A minibinder for sarcosine oxidase subunit gamma

The starting design is a 72-residue minibinder with a helix and several strands. It has no reliably predicted position on its target, sarcosine oxidase subunit gamma from an unclassified Mesorhizobium. All structures and outcomes here are computed rather than measured, and real binding may differ.

Target sequence, possibly a single domain of the protein: MVEPVLSKDFNLWASDCPIIQIEGWDGTLARFETSVSQALDARLPASVGETVRHAGALIVRIAPCRLWLIVETGAEPPAIAIDPELGCSVLLGEGRVRFRMEGARLQDTLSACMPVDWSSAASAPGRAVQTSIHHVPALYLRTGESSCDLIVPRSFAISLADWIAAAR

Starting binder sequence: GKKVRVYRNGELIKELDGVMSRAEVEKLAQEVYEEIYEETDEDVFDIIDIEYEDKNGNKKTKQFLVIRLADN

Predicted structure:
């Protein structure tokens, strides 16, 4: 499949976003991390905001003891079992929508809507930022020089799309 | 037989035979939005609904939003 040709336009595509939240207990975090890393056969993000892409999912550290597995389009959520002595996992289900956005006007459009410093290393490609847009909580995923995703609660998806379109 | 139906802003635009998984519906939606972007360079604000039966027999509808803000 050939990716859409990027123009002067701003393109937005929204879809369901399955997420598995993996939480580790504070007193046994090192064992939790070893267990999860082995179960996923992947290195875990070391710090909040770091991401690691592996096997159809993006692994994001949301908080010191909390990871999100964000399932890529067309993939299935991985099955992962967490020893209940070390932590837990929960499928967040259909509660989130991913807005995939790209275009030369993306930075200008989003700067009108949310407090994201496009030039900051914390928001560089491959980084995740927990933020808000018009008081709606959002996970911002910088995916490229002129591309990003926003993950938001489903109940706000249409309103948010309208706000983004109006900000132009 | 079982059908997969794709609606664009409430109008049926595509009908396929069979059942689909969630992942297959997502790939179908991606094909649809790529076609929409290719047919015009103008603004797009479309709602895509896909009605389908999954492989467990559950009838579902998934909604996708396709937007282009053209630079004119």
């Amino acid at each position: 499949m050939v990716e859409p040709v990027l123009s002067k336009d701003f393109n937005l595509w929204a879809s369901d976003c399955p997420i598995i939240q993996i939480e580790g207990w504070d007193g046994t975090l090192a064992r939790f991390e070893t267990s999860v890393s082995q179960a996923l056969d992947a290195r875990l993000p070391a710090s909040v905001g770091e991401t690691v892409r592996h096997a159809g999912a993006l692994i994001v550290r949301i908080a010191p003891c909390r990871l999100w597995l964000i399932v890529e389009t067309g993939a299935e959520p991985p099955a992962i079992a967490i020893d209940p002595e070390l932590g837990c996992s929960v499928l967040l289900g259909e509660g989130r929508v991913r807005f995939r956005m790209e275009g030369a006007r993306l930075q200008d459009t989003l700067s009108a809507c949310m407090p994201v410093d496009w030039s900051s290393a914390a928001s560089a490609p491959g980084r995740a930022v927990q933020t808000s847009i018009h008081h709606v909580p959002a996970l911002y995923l910088r995916t490229g020089e002129s591309s990003c995703d926003l993950i938001v609660p489903r109940s706000f998806a249409i309103s948010l799309a309208d706000w983004i379109a109006a900000a132009r | 037989g079982k059908k997969v139906r794709v609606y664009r802003n409430g109008e049926l635009i595509k009908e396929l035979d069979g059942v689909m998984s969630r992942a297959e519906v997502e790939k179908l939606a991606q094909e649809v939005y790529e076609e929409i972007y290719e047919e015009t360079d103008e603004d797009v604000f479309d709602i895509i609904d896909i009605e389908y039966e999954d492989k467990n027999g559950n009838k579902k509808t998934k909604q996708f939003l396709v937007i282009r803000l053209a630079d004119n």

Each trial edits the incumbent, the best binder so far, and is compared with it. Edited positions always belong to the binder.

The first trial, V66G, removes a side chain from the fourth strand, where Val66 has no assignable partner. Carrying V66G, the binder is predicted to interact more weakly than the incumbent. Its placement remains uncertain, but glycine favors strands much less than valine does and may loosen the fold.

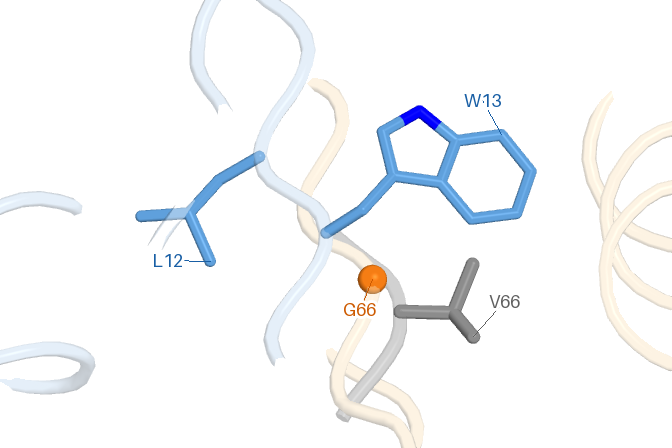
V66G is shown with the old side chain in gray, the new residue in orange, and target Leu12 and Trp13 in blue. Here and below, any dashes link polar atoms that lie close in one sampled model; the description keeps to bonds found in a majority of the models.

Y33F+K62T+R68K alters Tyr33 in the helix and Lys62 and Arg68 in the fourth strand, none with defined contacts. The prediction: a worse binder. No dependable interface emerges, and the loss cannot be assigned to any one edit.

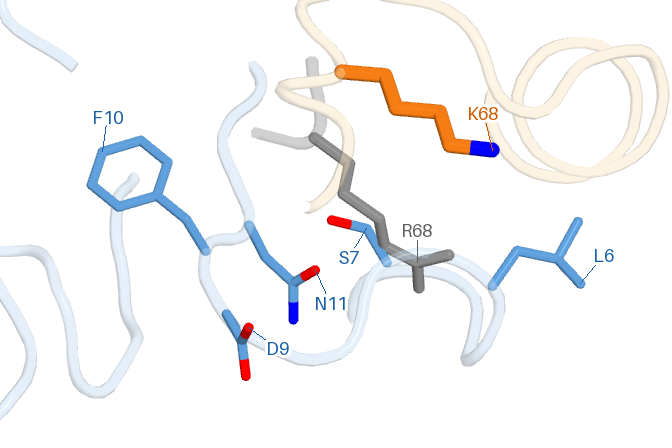
R68K is shown with target Asp9, Phe10 and Asn11.

R22K keeps the positive charge of helix residue Arg22, whose partners are undetermined. The edit is a predicted loss for binding. Lysine offers less scope for hydrogen bonding than arginine, though without a settled complex that explanation is tentative.

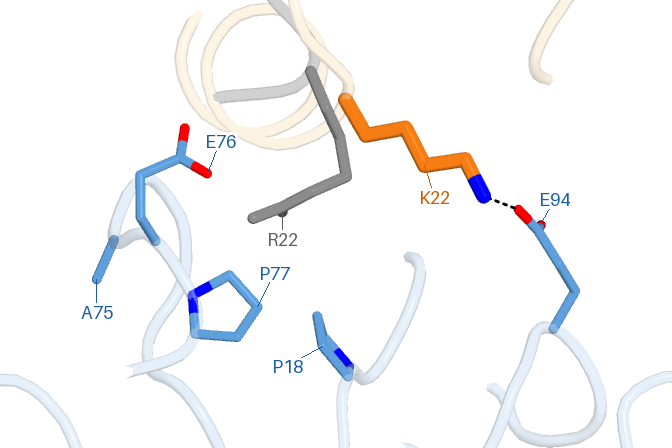
R22K appears with target Pro18, Glu76 and Glu94.

E26Y puts an aromatic ring in place of Glu26, another helix residue without known partners. With it, the modelled interaction roughly matches the incumbent's. The binder still finds no definite site, and the edit is dropped.

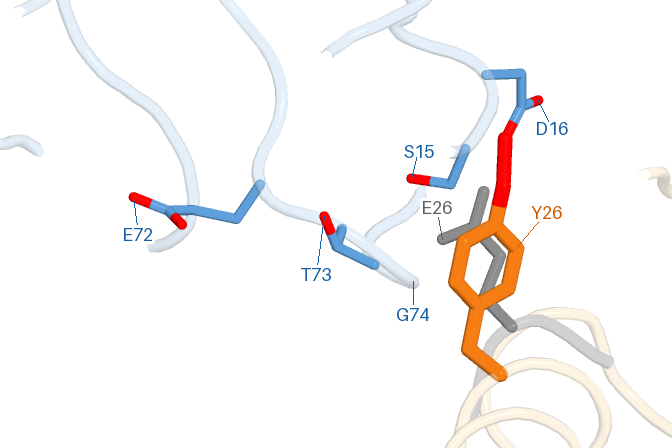
E26Y is drawn with target Asp16, Thr73 and Gly74.

A70Y enlarges Ala70, a loop residue with no established contact. The computed result: little change in binding. The ring provides no evident anchor, so alanine stays.

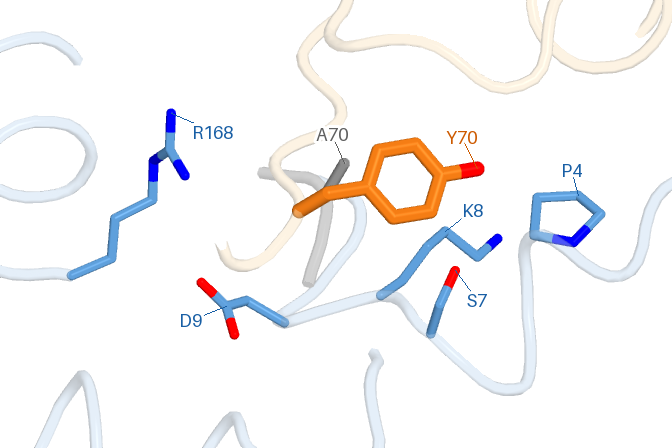
A70Y is shown with target Lys8, Asp9 and Arg168.

D41N neutralizes loop residue Asp41, also without assigned partners, while preserving its shape. The edit is essentially binding-neutral in the prediction. Removing this charge is not enough to position the binder.

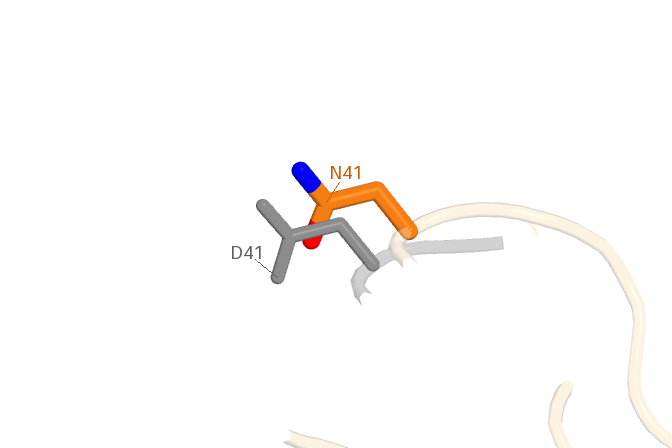
D41N is shown with no target residue near enough to draw.

K27N+Y33M+I67F changes Lys27 and Tyr33 in the helix and Ile67 in the fourth strand, all with unresolved contacts. This variant is expected to bind more weakly than the incumbent. There is no trustworthy interface to explain why.

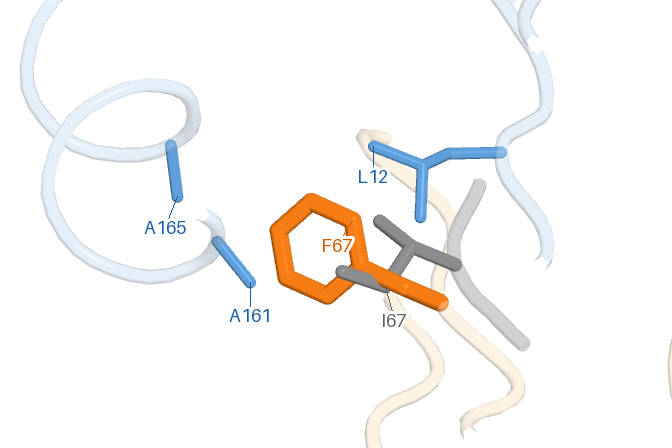
I67F appears with target Leu12, Ala161 and Ala165.

E34Q turns helix residue Glu34, which has no identified partner, into its amide. The prediction: about the same binding. Placement is still unresolved, and the starting design remains the incumbent.

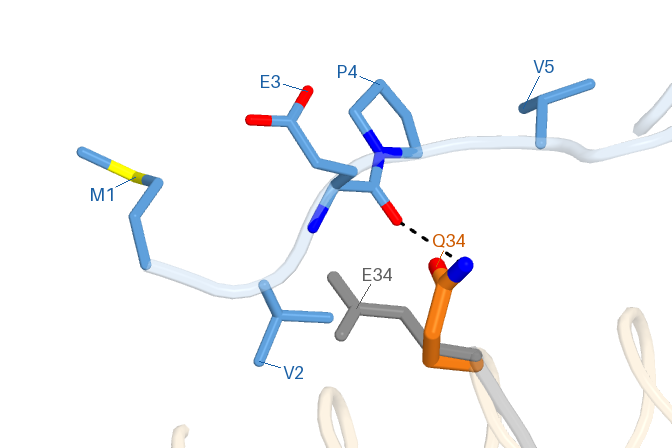
E34Q is drawn with target residues Met1 through Val5.

F45Y adds a hydroxyl to Phe45 in the third strand, so far without defined contacts. The edit is a predicted gain for binding and gives a new incumbent. The binder now takes a definite position, with its Tyr45 hydrogen-bonded to Asp162 on a target helix. The hydroxyl probably supplies a directional anchor that the bare ring cannot.

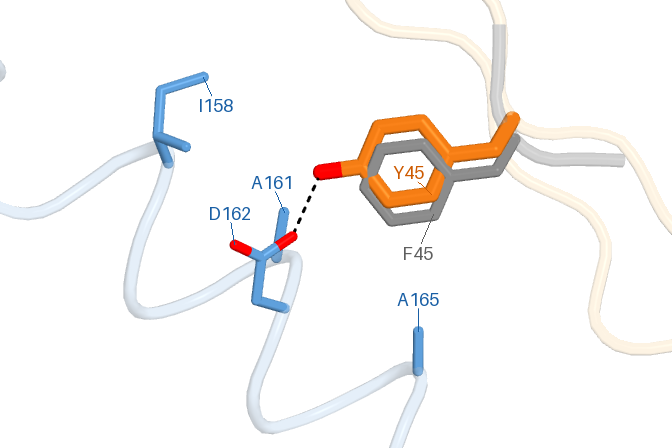
F45Y is shown with target Ile158, Ala161, Asp162 and Ala165.

E26Q+V66I+A70I spans the helix, fourth strand and a loop. Binder Glu26 hydrogen-bonds to the backbone of target Gly74, Val66 grazes target Leu12 and Trp13, and the Ala70 backbone hydrogen-bonds to target Arg168. Carrying these edits, the binder has a weaker modelled interaction than the incumbent. Its definite position is lost. An altered hydrogen bond or added bulk could be responsible, but the trial does not separate them.

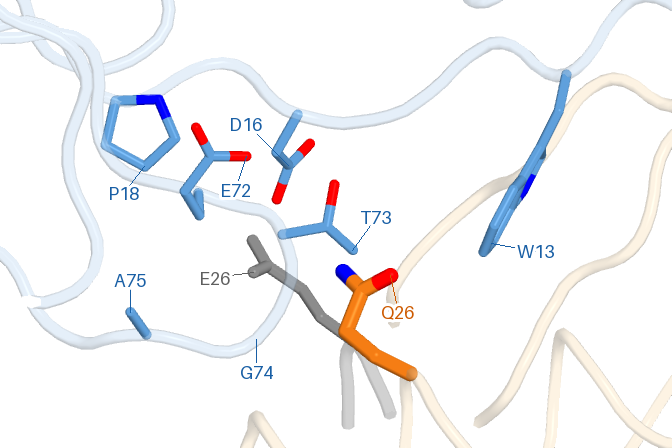
E26Q appears with target Trp13, Thr73 and Gly74.

K27F+I67F+L69F introduces three phenylalanines. Binder Lys27 rests against target Gly74. Ile67 pairs its backbone with target Leu12 and touches that residue and Ala161. Binder Leu69 pairs with target Phe10 and nestles among target Phe10, Ile164, Ala165 and Arg168. The prediction: a far worse binder. It can no longer be placed reliably, perhaps because rigid rings crowd the space between the target's strand and helix and disrupt the pairing.

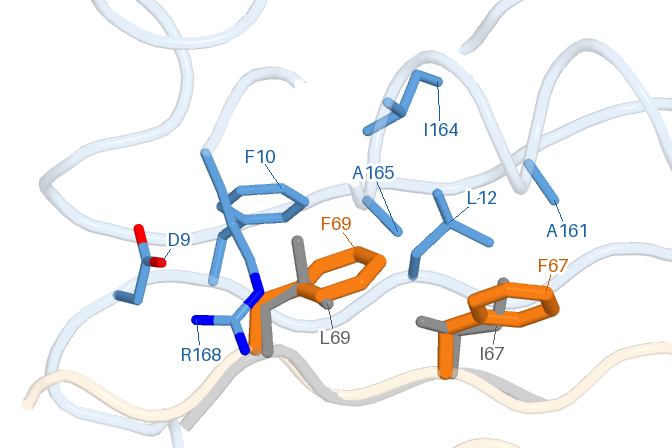
L69F and I67F are drawn with target Phe10, Leu12, Ala161, Ile164, Ala165 and Arg168.

A23L enlarges helix residue Ala23, which lies against the target loop at Gly74, Ala75 and Glu76. The edit is a large predicted loss for binding. The complex again becomes uncertain, suggesting that leucine does not fit where the helix approaches this loop.

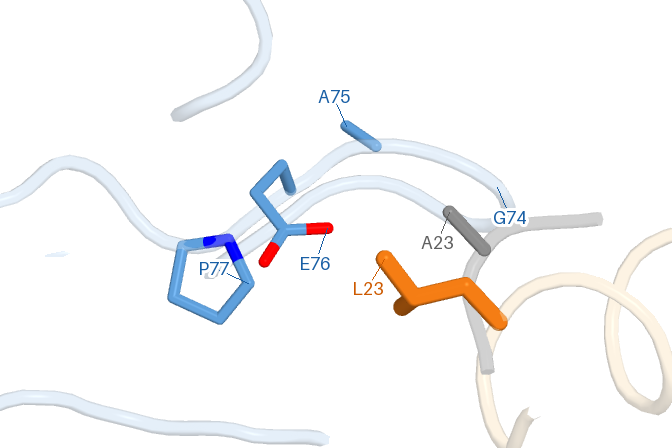
A23L is shown with target Gly74, Ala75, Glu76 and Pro77.

D71S replaces loop residue Asp71, which touches target Lys8 and makes a backbone hydrogen bond to target Asp9, bringing like charges close together. With serine, the computed interaction is about as strong as the incumbent's. Ser71 keeps that bond and hydrogen-bonds to the backbones of both target residues. Binder Tyr45 gains contact with target Ala165, while binder Ala70 loses its bond to target Arg168. These changes may cancel, and the edit is not kept.

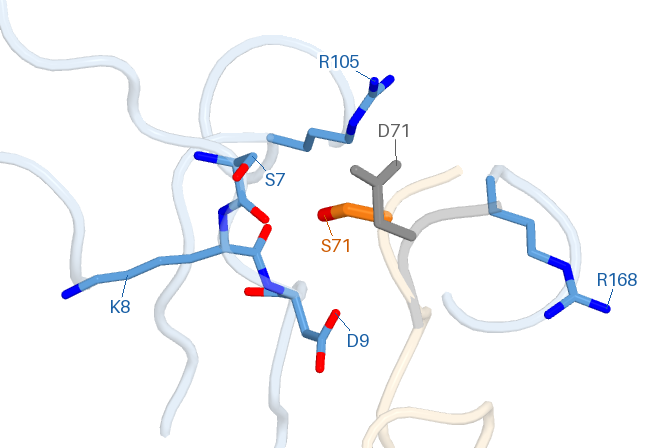
D71S appears with target Lys8, Asp9 and Arg168.

D41G removes the side chain of Asp41, which only brushes target Asp9. The prediction: a far better binder, and the new incumbent. Gly41 makes no lasting target contact, but binder Ala29, Gln30 and Val66 now close around target Trp13. Binder Arg22 gives up a salt bridge to target Glu76, and binder Ala23 leaves target Ala75 and Glu76. Glycine may let the loop bend so that helix and strand seat better. The neutral result for D41N is consistent with flexibility mattering more than charge, although that trial used an earlier design.

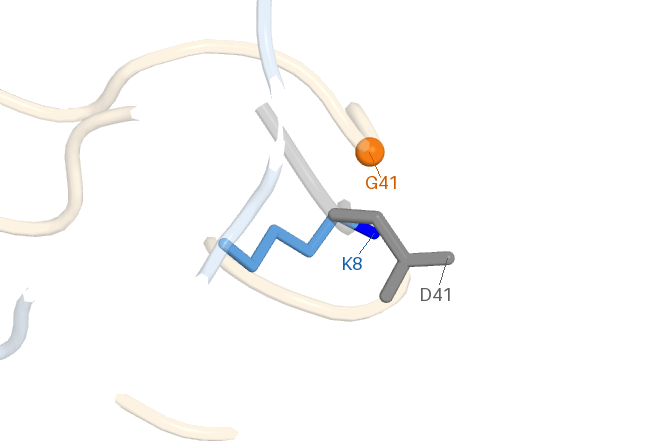
D41G is drawn with target Lys8.

K62R+L65I+I67M makes conservative changes along the fourth strand. Binder Lys62 forms a salt bridge with target Asp16, and Leu65 pairs its backbone with target Ala14. Binder Ile67 pairs with target Leu12 and touches target Phe10 and Leu12. The combination is a large predicted gain for binding and is carried forward. Arg62 keeps the salt bridge, lies against target Asp16 and hydrogen-bonds to the backbone of target Thr73. With the strand pairing intact, Ile65 reaches target Ala157, Ile158 and Ala161, while Met67 meets target Leu12, Ala161 and Ala165. Binder Arg22 gains contact with target Gly74 and hydrogen bonds to the backbones of target Asp16 and Thr73, as binder Ala23 and Glu26 lose earlier interactions with that glycine. A closer fit to the target's nonpolar helix face probably contributes, but no single edit can be credited.

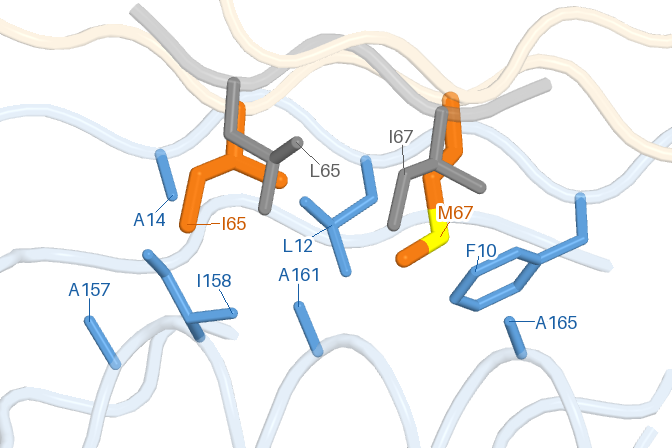
I67M and L65I are shown with target Leu12, Ala14, Ala157, Ile158, Ala161 and Ala165.

R22I+I65L+V66I alters both helix and strand. Binder Arg22 forms salt bridges with target Asp16 and Glu94, hydrogen-bonds to the target backbone at Asp16, Thr73 and Ala75, and touches target Pro18, Gly74 and Glu76. Binder Ile65 lies against the target helix, and Val66 against target Trp13. Carrying these edits, the binder is predicted to interact far more weakly than the incumbent. Ile22 touches only target Gly74 and Glu76, and binder Ala23 and Glu26 lose contacts with the target loop. Leu65 stays paired but meets the helix only at target Ala161. Ile66 still touches target Trp13, and binder Met67 gains target Phe10. Losing the arginine's polar network is a plausible cause, along with poorer packing at position 65.

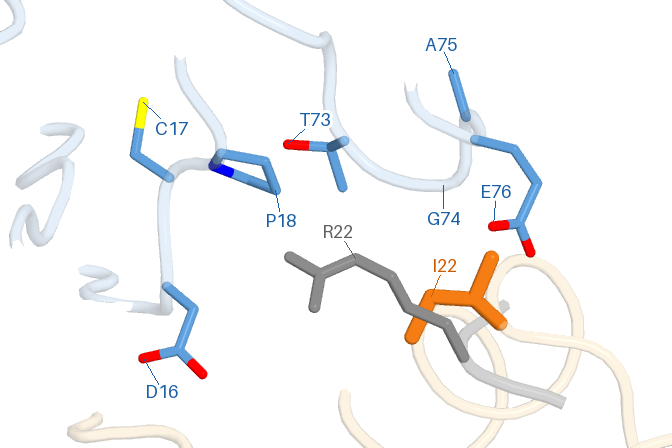
R22I appears with target Asp16, Pro18, Thr73, Gly74, Ala75 and Glu76.

The best design overall carries D41G+F45Y+K62R+L65I+I67M. It has a confidently modelled interface and is predicted to bind far better than the start.

Final binder sequence: GKKVRVYRNGELIKELDGVMSRAEVEKLAQEVYEEIYEETGEDVYDIIDIEYEDKNGNKKTRQFIVMRLADN

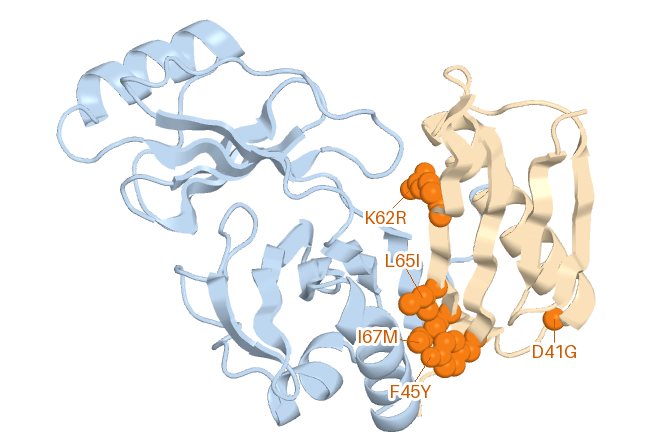
The final complex has the target in pale blue, the binder in pale orange, and side chains that differ from the start as orange spheres.

Against this target, the predictions favor a binder that extends the target's sheet, pairing positions 65, 67 and 69 with target Ala14, Leu12 and Phe10. Nonaromatic hydrophobic side chains there, isoleucine, methionine and leucine respectively, fit against the alanine-rich target helix. Tyrosine at binder position 45 ties that helix down through target Asp162. Glycine at binder position 41 appears to help indirectly, letting the binder gather around target Trp13, which finally contacts binder Ala29, Gln30, Tyr33, Phe64 and Val66. Arginines at binder positions 22 and 62 suit the acidic side chains and exposed backbone around target Asp16 and Thr73, with a small Ala23 and a hydrogen-bonding Glu26 alongside.

The predictions disfavor leucine's bulk at binder position 23, glycine at 66, and replacing Arg22 even with lysine. Phenylalanines at binder positions 67 and 69 also look best avoided, though that evidence comes only from combined edits.